Tuning a nanobody against L-lysine 2,3-aminomutase

The surface this nanobody covers on its target, a bacterial L-lysine 2,3-aminomutase, is a patch of helices and loops where nonpolar side chains lie among charged ones. All structures and binding outcomes described here are computational estimates, and none has been measured.

Target sequence: MRKREVGTCNRESNSLEHGLAYIEKNRAIDDVILSGGDPLLLDTESIDRILSKLKSFDHVEVIRIHTRVLCTLPSRITDNLVSVLKKYHPLYINTHFNHPLEITDMAASACAMLADAGIPLGCQTVLLKGINDTPEVMTELMKGLIRMRVRPYYLHHPDPVAGTAHLRPSLETGLNIIKSMRGHISGIAIPHYVIDLPGGYGKVPVTPEYIKSLDGNKAVVENYQGHRCQYLF

Starting nanobody: EVQLVESGGGLVQAGESLRLSCAASGSSSSGGTMGWYRQPPGKQREGVAAISKDGGTFYAESVKGRFAISKANAKNTVYLQMNSLRPEDTAVYYCKVFAIRPSYWGQGTQVTVSS

In silico complex, binder last:
């Protein structure tokens, strides 16, 4: 087990303590994700204490923070918070944006403060029917993220959760969005479109089929414009 | 080749309402997501509202509950109903058609809200 996620809910402090103790004892864990509640809603002193503890474990190679704060409460990103966070490199922050209209001046400023401090930023987006499920809207979002130095990495197909079926588009919709971007915008702006397999069998990418055949050292490959080429390998 | 013509801007007092309209025309104007952006004096252009081809709407937090975006079927026209206007809503309002290439923008209509 190389990765461990730790919840930071204040009302369940024994869960945090248990997670930290588990990581201390499990030296195979080299990648730690702070998540739950929202880790950046903890006071700055508490964040400093948690990160300091994780850094004291010499087997922990990277710390990641998953937060919605850059979108939902960008004013939380203060000079004081940034001064604490930048002590704990390598530190990565992953955030959430679902629509171009969520990219405000305050969100962009908050992202800039973190990026200027050398903290890499990533984004997860959920594909939502009737909200962001067109090539045009999603492309605008992905370009807006890059402009803020936020790397889009996952575009999630929504989970089949009761009460959210009206927001769940077809897989074809997501595939068409990815196909519309490939070869038309910068590759760093194109997220991995993913599903979570039922039964806890993990997250898998869902991609258009570009390889049309394989025969010996030869493939027929179709590009983003539908042109078929022979590739010798 | 989309042409966008905004109308309905003007000078109003705080608390009043205003309705903007945007007519889209051109050979490739059908079916796309359309929206409204605004540029307040001395500030960058910011998003206001968007409506998808299927009628789904999205609003900037600063206007949610006060502004309503709608469209007329078959007319390629998008409306922005602006209620309970505040001086901070003063801006040039732009209509936009979202596109993978550079998006199409109108020339803008001035909205001024006096206290």
């Amino acid at each position: 087990m190389r990765k461990r996620e730790v919840g930071t809910c204040n009302r369940e402090s024994n869960s945090l303590e248990h997670g930290l103790a588990y990581i201390e004892k499990n030296r195979a864990i080299d990648d730690v994700i702070l998540s739950g509640g929202d880790p950046l809603l903890l006071d700055t002193e508490s964040i400093d204490r948690i990160l300091s503890k994780l850094k004291s474990f010499d087997h922990v190679e990277v710390i990641r923070i998953h937060t919605r704060v850059l979108c939902t409460l960008p004013s939380r990103i203060t000079d004081n918070l940034v001064s604490v966070l930048k002590k704990y490199h390598p530190l990565y922050i992953n955030t959430h944006f679902n629509h171009p209209l969520e990219i405000t001046d305050m969100a962009a400023s908050a992202c800039a403060m973190l990026a200027d401090a050398g903290i890499p930023l990533g984004c997860q987006t959920v594909l939502l029917k009737g909200i962001n499920d067109t090539p045009e809207v999603m492309t605008e979002l992905m370009k807006g993220l890059i402009r803020m130095r936020v790397r889009p990495y996952y575009l999630h197909h929504p989970d089949p959760v009761a009460g959210t079926a009206h927001l769940r588009p077809s897989l074809e919709t997501g595939l068409n969005i990815i196909k519309s971007m490939r070869g038309h915008i910068s590759g760093i702006a194109i997220p991995h479109y993913v599903i979570d397999l039922p039964g806890g069998y993990g997250k898998v990418p869902v991609t258009p089929e570009y390889i049309k055949s394989l025969d010996g050292n030869k493939a027929v490959v179709e590009n983003y414009q539908g042109h078929r080429c022979q590739y010798l390998f | 080749e989309v042409q966008l013509v905004e109308s309905g801007g003007g000078l109003v007092q705080a608390g009043e309402s205003l309705r903007l309209s945007c007519a889209a025309s051109g050979s490739s104007s059908s079916g796309g997501t359309m929206g409204w952006y605004r540029q307040p004096p001395g500030k960058q252009r910011e998003g206001v509202a968007a409506i998808s081809k299927d009628g789904g709407t999205f609003y900037a937090e600063s206007v949610k509950g006060r502004f309503a975006i709608s469209k007329a079927n078959a007319k390629n026209t998008v409306y922005l109903q602006m209620n309970s206007l505040r001086p901070e809503d003063t801006a040039v309002y732009y209509c936009k058609v979202f596109a993978i290439r550079p998006s199409y923008w109108g020339q803008g209509t001035q909205v001024t809200v006096s206290s």

Numbering is sequential along each chain and follows no antibody scheme. Each variant is compared with the parent, the best design so far.

1. F58Y adds a hydroxyl to the binder's Phe58, a CDR2 residue that rests against the target's His99, Leu101, Glu102 and Ile131. The swap is predicted to weaken binding. The variant cannot be placed reliably on the target, so the reason is uncertain, but this partly nonpolar site may offer neither room nor a partner for the hydroxyl.

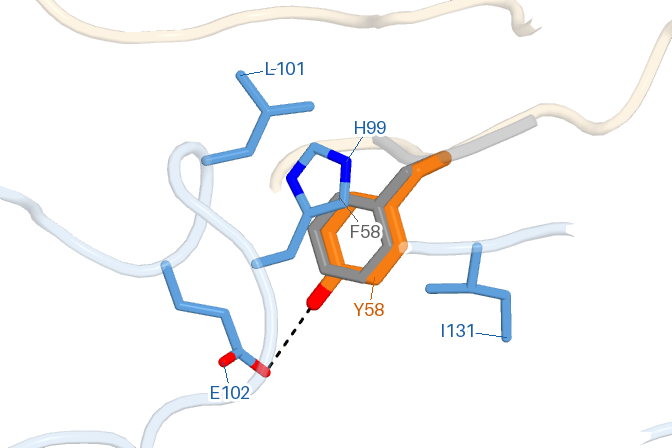
F58Y beside target His99, Leu101, Glu102 and Ile131, with the old side chain gray, the new one orange and the target's residues blue. These views use one predicted model apiece and draw its polar contacts as dashes; some don't hold up in repeat predictions, and the text doesn't count them.

2. F98G removes the side chain of Phe98 in CDR3, which lies across the target's Glu136, Val137 and Glu140. This is computed to be unfavorable, and no dependable pose emerges. Glycine probably leaves the helix surface uncovered and loosens the loop.

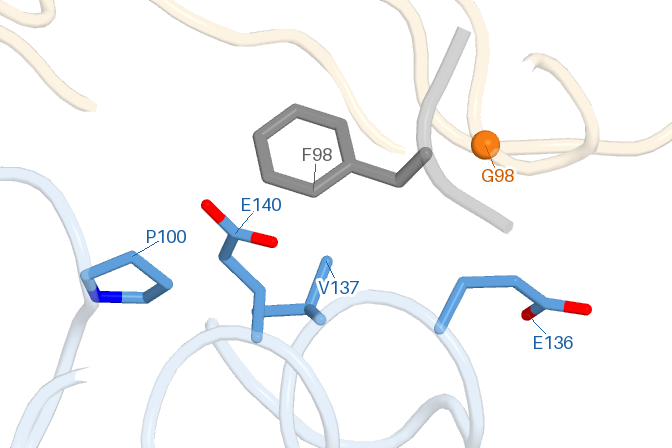
F98G laid onto the parent's pose, near target Glu136, Val137 and Glu140.

3. S52Q lengthens Ser52 in CDR2, which only grazes the target's Gly130. The swap is predicted to strengthen binding, and the variant becomes the parent. Gln52 packs against Gly130 and hydrogen-bonds to the target's Asp133, apparently reaching a partner too distant for serine. The binder's Thr33 also gains packing and hydrogen bonds with the target's Glu136, so part of the benefit may be indirect.

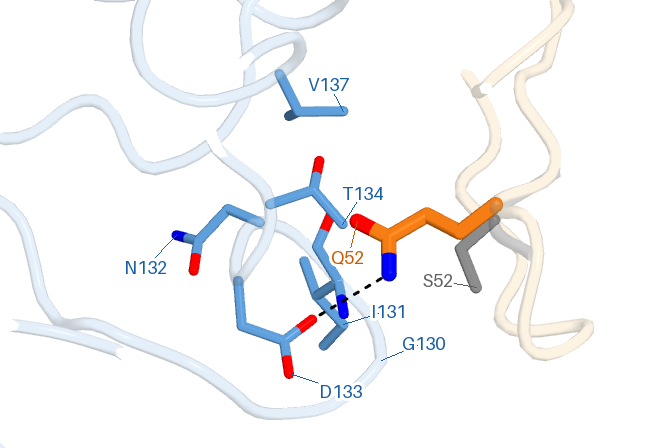
S52Q beside the target segment from Gly130 to Thr134.

4. F58Q puts a polar amide in place of the ring that contacts the target's His99, Leu101, Glu102 and Ile131. Predicted binding weakens sharply, and the binder's position becomes uncertain. Glutamine is likely a poor substitute for a broad nonpolar face against leucine and isoleucine.

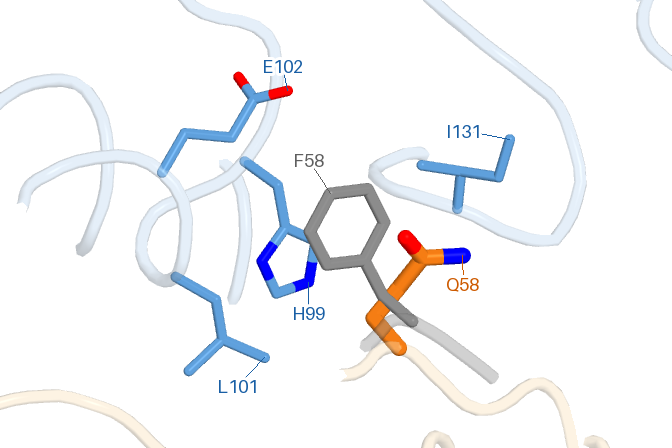
F58Q with target His99, Leu101, Glu102 and Ile131.

5. F58M offers the same four target residues a flexible, nonpolar chain in place of Phe58. It is computed to be strongly unfavorable. Met58 still meets His99, Leu101 and Glu102 but loses Ile131, and the binder's Thr33 loses its contacts with the target's Glu136. The ring may bridge two stretches of the target in a way that steadies the wider interface.

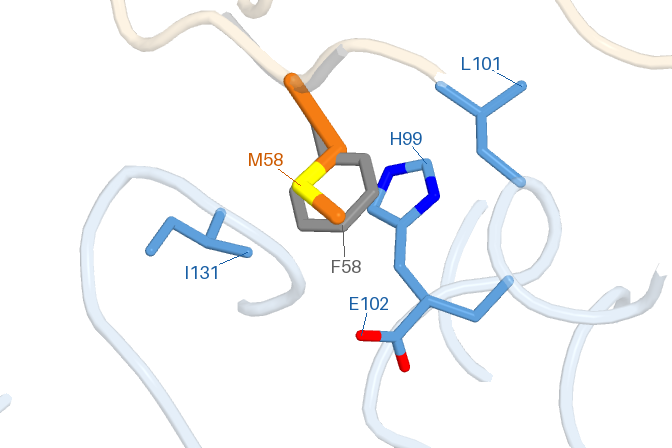
F58M next to target His99, Leu101, Glu102 and Ile131.

6. F98I puts a branched side chain in place of Phe98, which in this parent lies against the target's Glu136 and Glu140. The swap is predicted to weaken binding greatly, and the model finds no convincing placement. Taken with the glycine result, this suggests that a flat ring suits the carbon stems of these glutamates better than a smaller group.

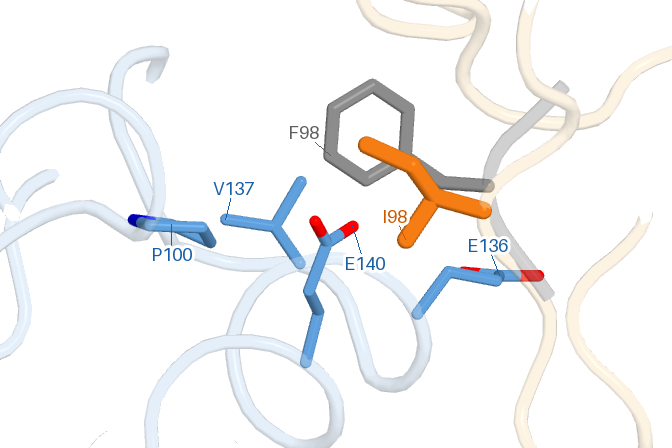
F98I near target Glu136, Val137 and Glu140.

7. I100Y replaces Ile100 in CDR3, which touches the target's Pro135 and Thr139 and hydrogen-bonds through its backbone to Lys143. The change is computed to be unfavorable. Tyr100 keeps the packing and adds contact and a hydrogen bond with the target's Ser180, but the bond to Lys143 disappears. Fitting the ring may shift the backbone, costing more than the new contacts return.

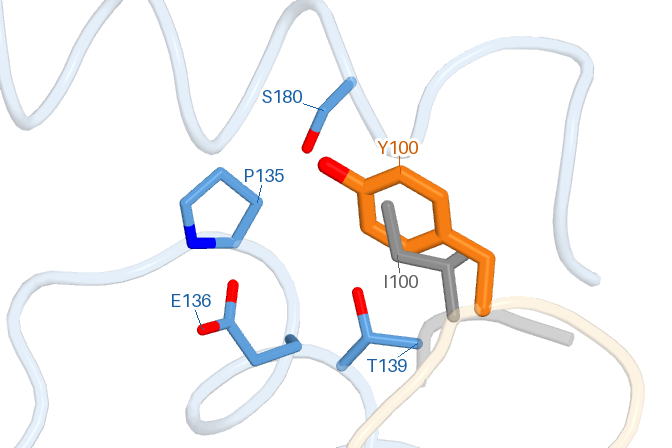
I100Y with target Pro135, Thr139 and Ser180.

8. A99S and I100Q change adjacent CDR3 residues: Ala99 brushes the target's Glu136, while Ile100 contacts Pro135, Thr139 and Lys143. Together they are predicted to strengthen binding, and both pass into the parent. Ser99 remains marginal. Gln100 keeps the packing and the backbone bond to Lys143, and adds hydrogen bonds to the target's Thr139 and to the side chain and backbone of Ser180. A slender amide plausibly suits these polar groups, though the paired test cannot assign credit to either swap.

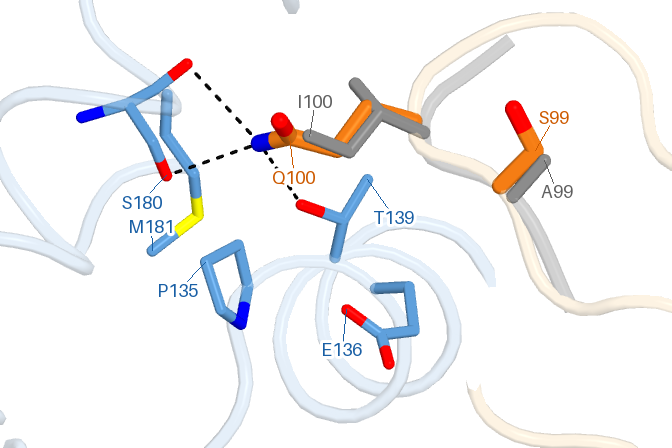
I100Q and A99S near target Pro135, Glu136, Thr139 and Ser180.

9. F58L substitutes leucine for the ring lying on the target's His99, Leu101, Glu102 and Ile131. A large weakening of binding is predicted, with no trustworthy pose. Since tyrosine, glutamine and methionine also fall short, the site seems to select for phenylalanine's particular shape as well as its nonpolar character.

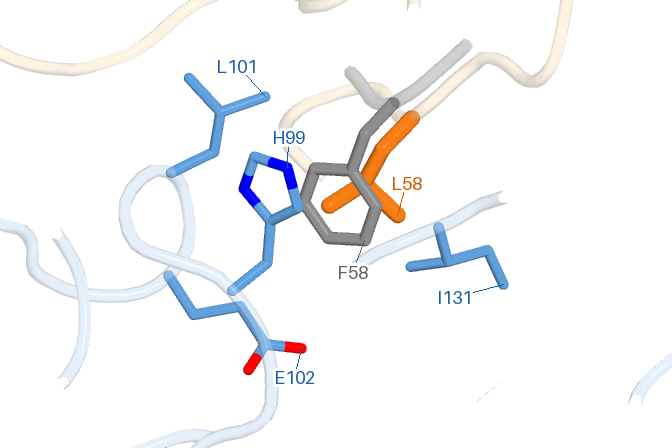
F58L facing target His99, Leu101, Glu102 and Ile131.

10. A50Q enlarges Ala50 in CDR2, which makes only slight contact with the target's His99 and Leu101. This is computed to be highly unfavorable, and the binder does not settle into a clear position. Glutamine may crowd the interface here, since light contact need not mean spare room.

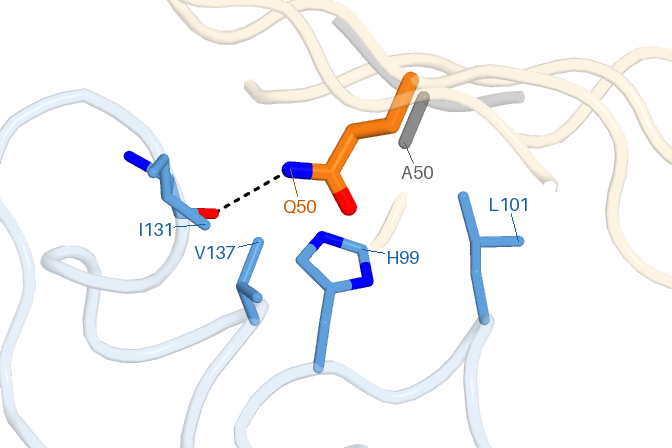
A50Q near target His99, Leu101, Ile131 and Val137.

11. Q100W and S103R bring two large side chains into CDR3. Gln100 contacts the target's Pro135, Thr139, Lys143 and Ser180, while Ser103 just skims Glu140. The pair is predicted to weaken binding severely, and the modelled complex is unreliable. Tryptophan cannot reproduce the amide's bonding pattern, which is one possible cause, but arginine could also be responsible.

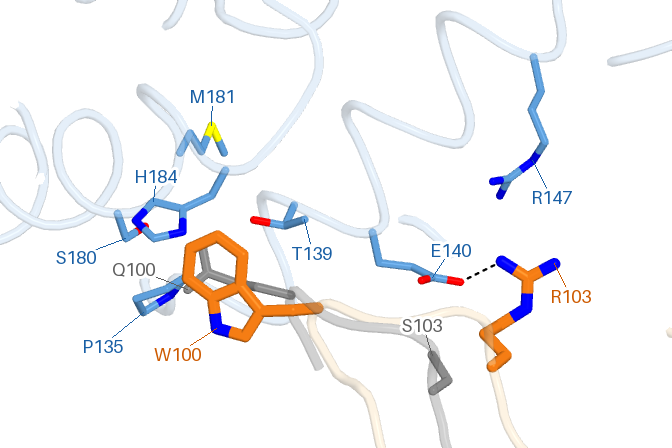
Q100W and S103R with target Pro135, Thr139, Glu140 and Ser180.

12. G56L gives a side chain to Gly56 in CDR2, which is in faint contact with the target's Gly130. The result is computed to be very unfavorable, and no firm pose is found. The loop may need glycine's backbone freedom, or it may pass too close to the target to admit a bulky group.

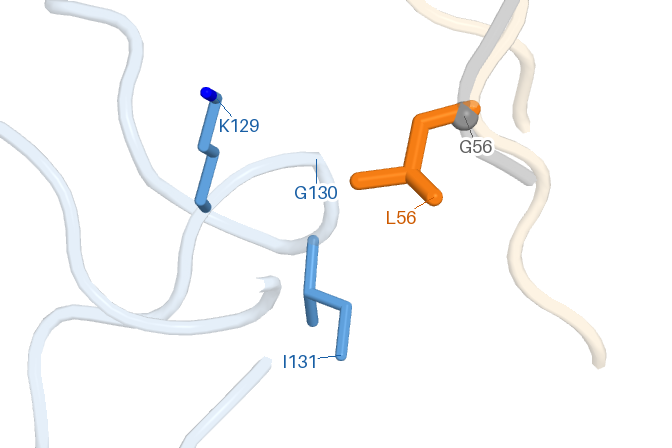
G56L laid onto the parent's pose, beside target Lys129, Gly130 and Ile131.

13. G56Y and K96R alter Gly56, next to the target's Gly130, and Lys96 in CDR3, which forms a salt bridge with the target's Glu140. Binding is predicted to weaken greatly, and the docking is left in doubt. Given the leucine result, bulk at position 56 could be enough to explain this. Arginine keeps the positive charge, and its own effect is unknown.

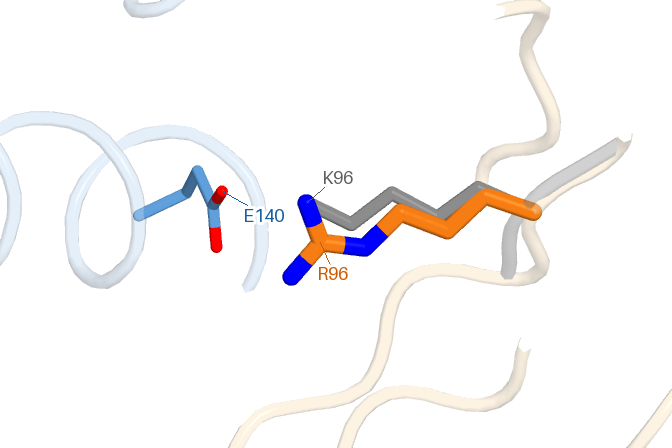
K96R laid onto the parent's pose, with target Glu140.

14. G31I adds a branched side chain to Gly31 in CDR1, which has no consistent contact with the target. The swap is computed to be favorable and is carried into the parent. Ile31 makes no lasting contact either, so the contacts do not explain the gain. Stiffening of this flexible loop is one possibility.

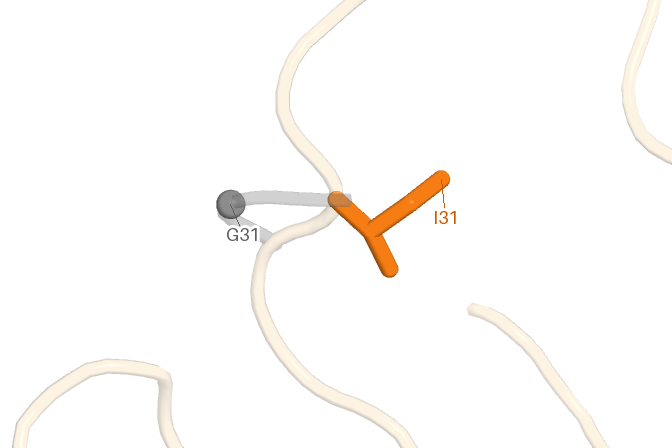
G31I, with no target residue close enough to be drawn.

15. S103P places proline at Ser103 in CDR3, on the fringe of the target's Glu140. Predicted binding is essentially unchanged, and the parent keeps serine. Pro103 has no regular contact with the target, suggesting that serine's light touch contributes little.

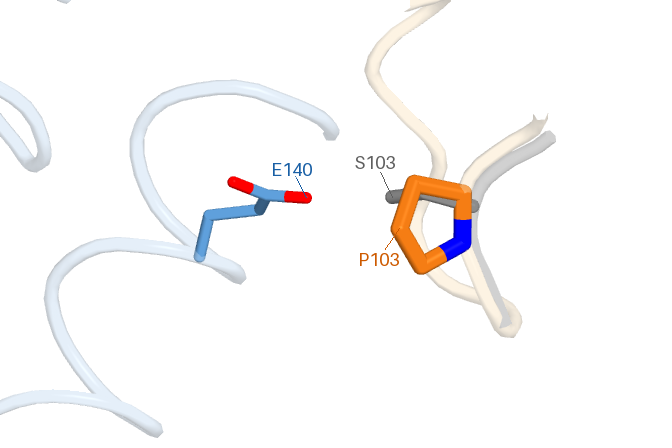
S103P near target Glu140.

16. Q52S and Q100L remove two binder amides. Gln52 contacts the target's Gly130, Asp133 and Thr134, and Gln100 contacts Pro135, Thr139, Lys143 and Ser180. The combination is computed to be strongly unfavorable. Ser52 bonds to the backbone of Gly130 but loses Asp133, while Leu100 packs against Pro135, Glu136 and Thr139 without hydrogen bonds. The binder's Phe98 regains the target's Val137, but Thr33 loses Glu136. The missing polar links probably outweigh the new packing, although the cost cannot be divided between the swaps.

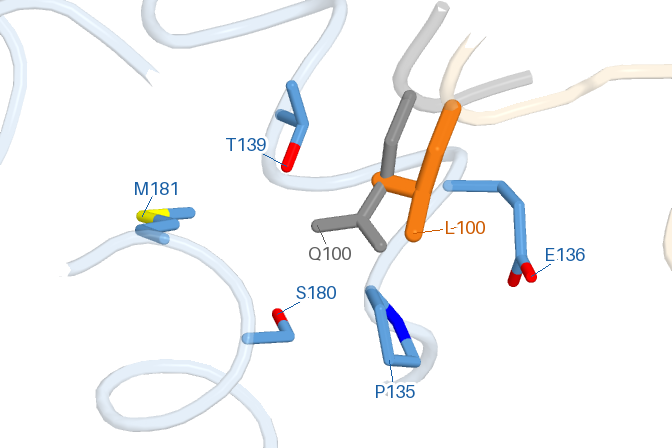
Q100L beside target Pro135, Glu136, Thr139 and Ser180.

The best design overall is variant 14, which carries G31I, S52Q, A99S and I100Q. It is predicted to bind much more strongly than the starting nanobody, and its modelled interface is moderately confident.

Final nanobody: EVQLVESGGGLVQAGESLRLSCAASGSSSSIGTMGWYRQPPGKQREGVAAIQKDGGTFYAESVKGRFAISKANAKNTVYLQMNSLRPEDTAVYYCKVFSQRPSYWGQGTQVTVSS

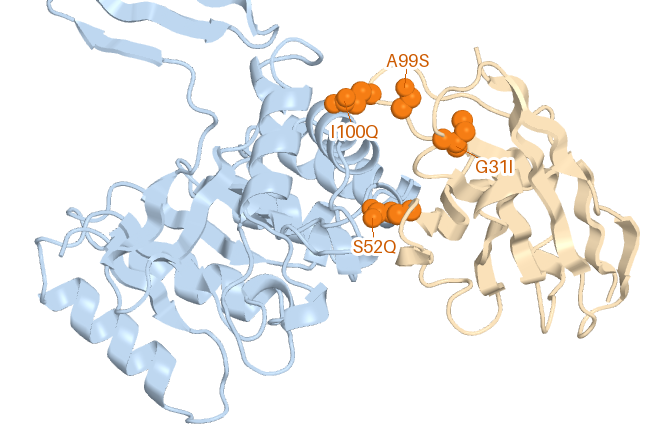
The final complex, with the target pale blue, the binder pale orange and the side chains that differ from the start shown as orange spheres.

For this target, the predictions favor two aromatic anchors with polar links around them. Phe58 covers the target's His99, Leu101, Glu102 and Ile131, and Phe98 lies on Glu136 and Glu140. Every replacement tried for either is computed to be unfavorable, even a conservative one.

The favored polar side chains are long enough to reach their partners. Gln52 bonds to the target's Asp133, and Gln100, adopted together with Ser99, bonds to Thr139 and Ser180 while its backbone holds Lys143. Isoleucine is preferred to glycine at binder position 31, for reasons that remain unclear.

Other modelled contacts are never tested on their own. The binder's Lys96 pairs with Glu140, Thr33 engages Glu136 and Val137, and framework residues Tyr37 and Gln44 meet Leu101 and Asp105, respectively. The binder's Asp54 sits near the like-charged target Asp133, with unknown effect.

The predictions argue against enlarging Ala50 or Gly56, placing a bulky ring at position 100, or giving up both glutamines at 52 and 100. They favor adding hydrogen bonds that leave the existing backbone bond and both phenylalanine anchors in place.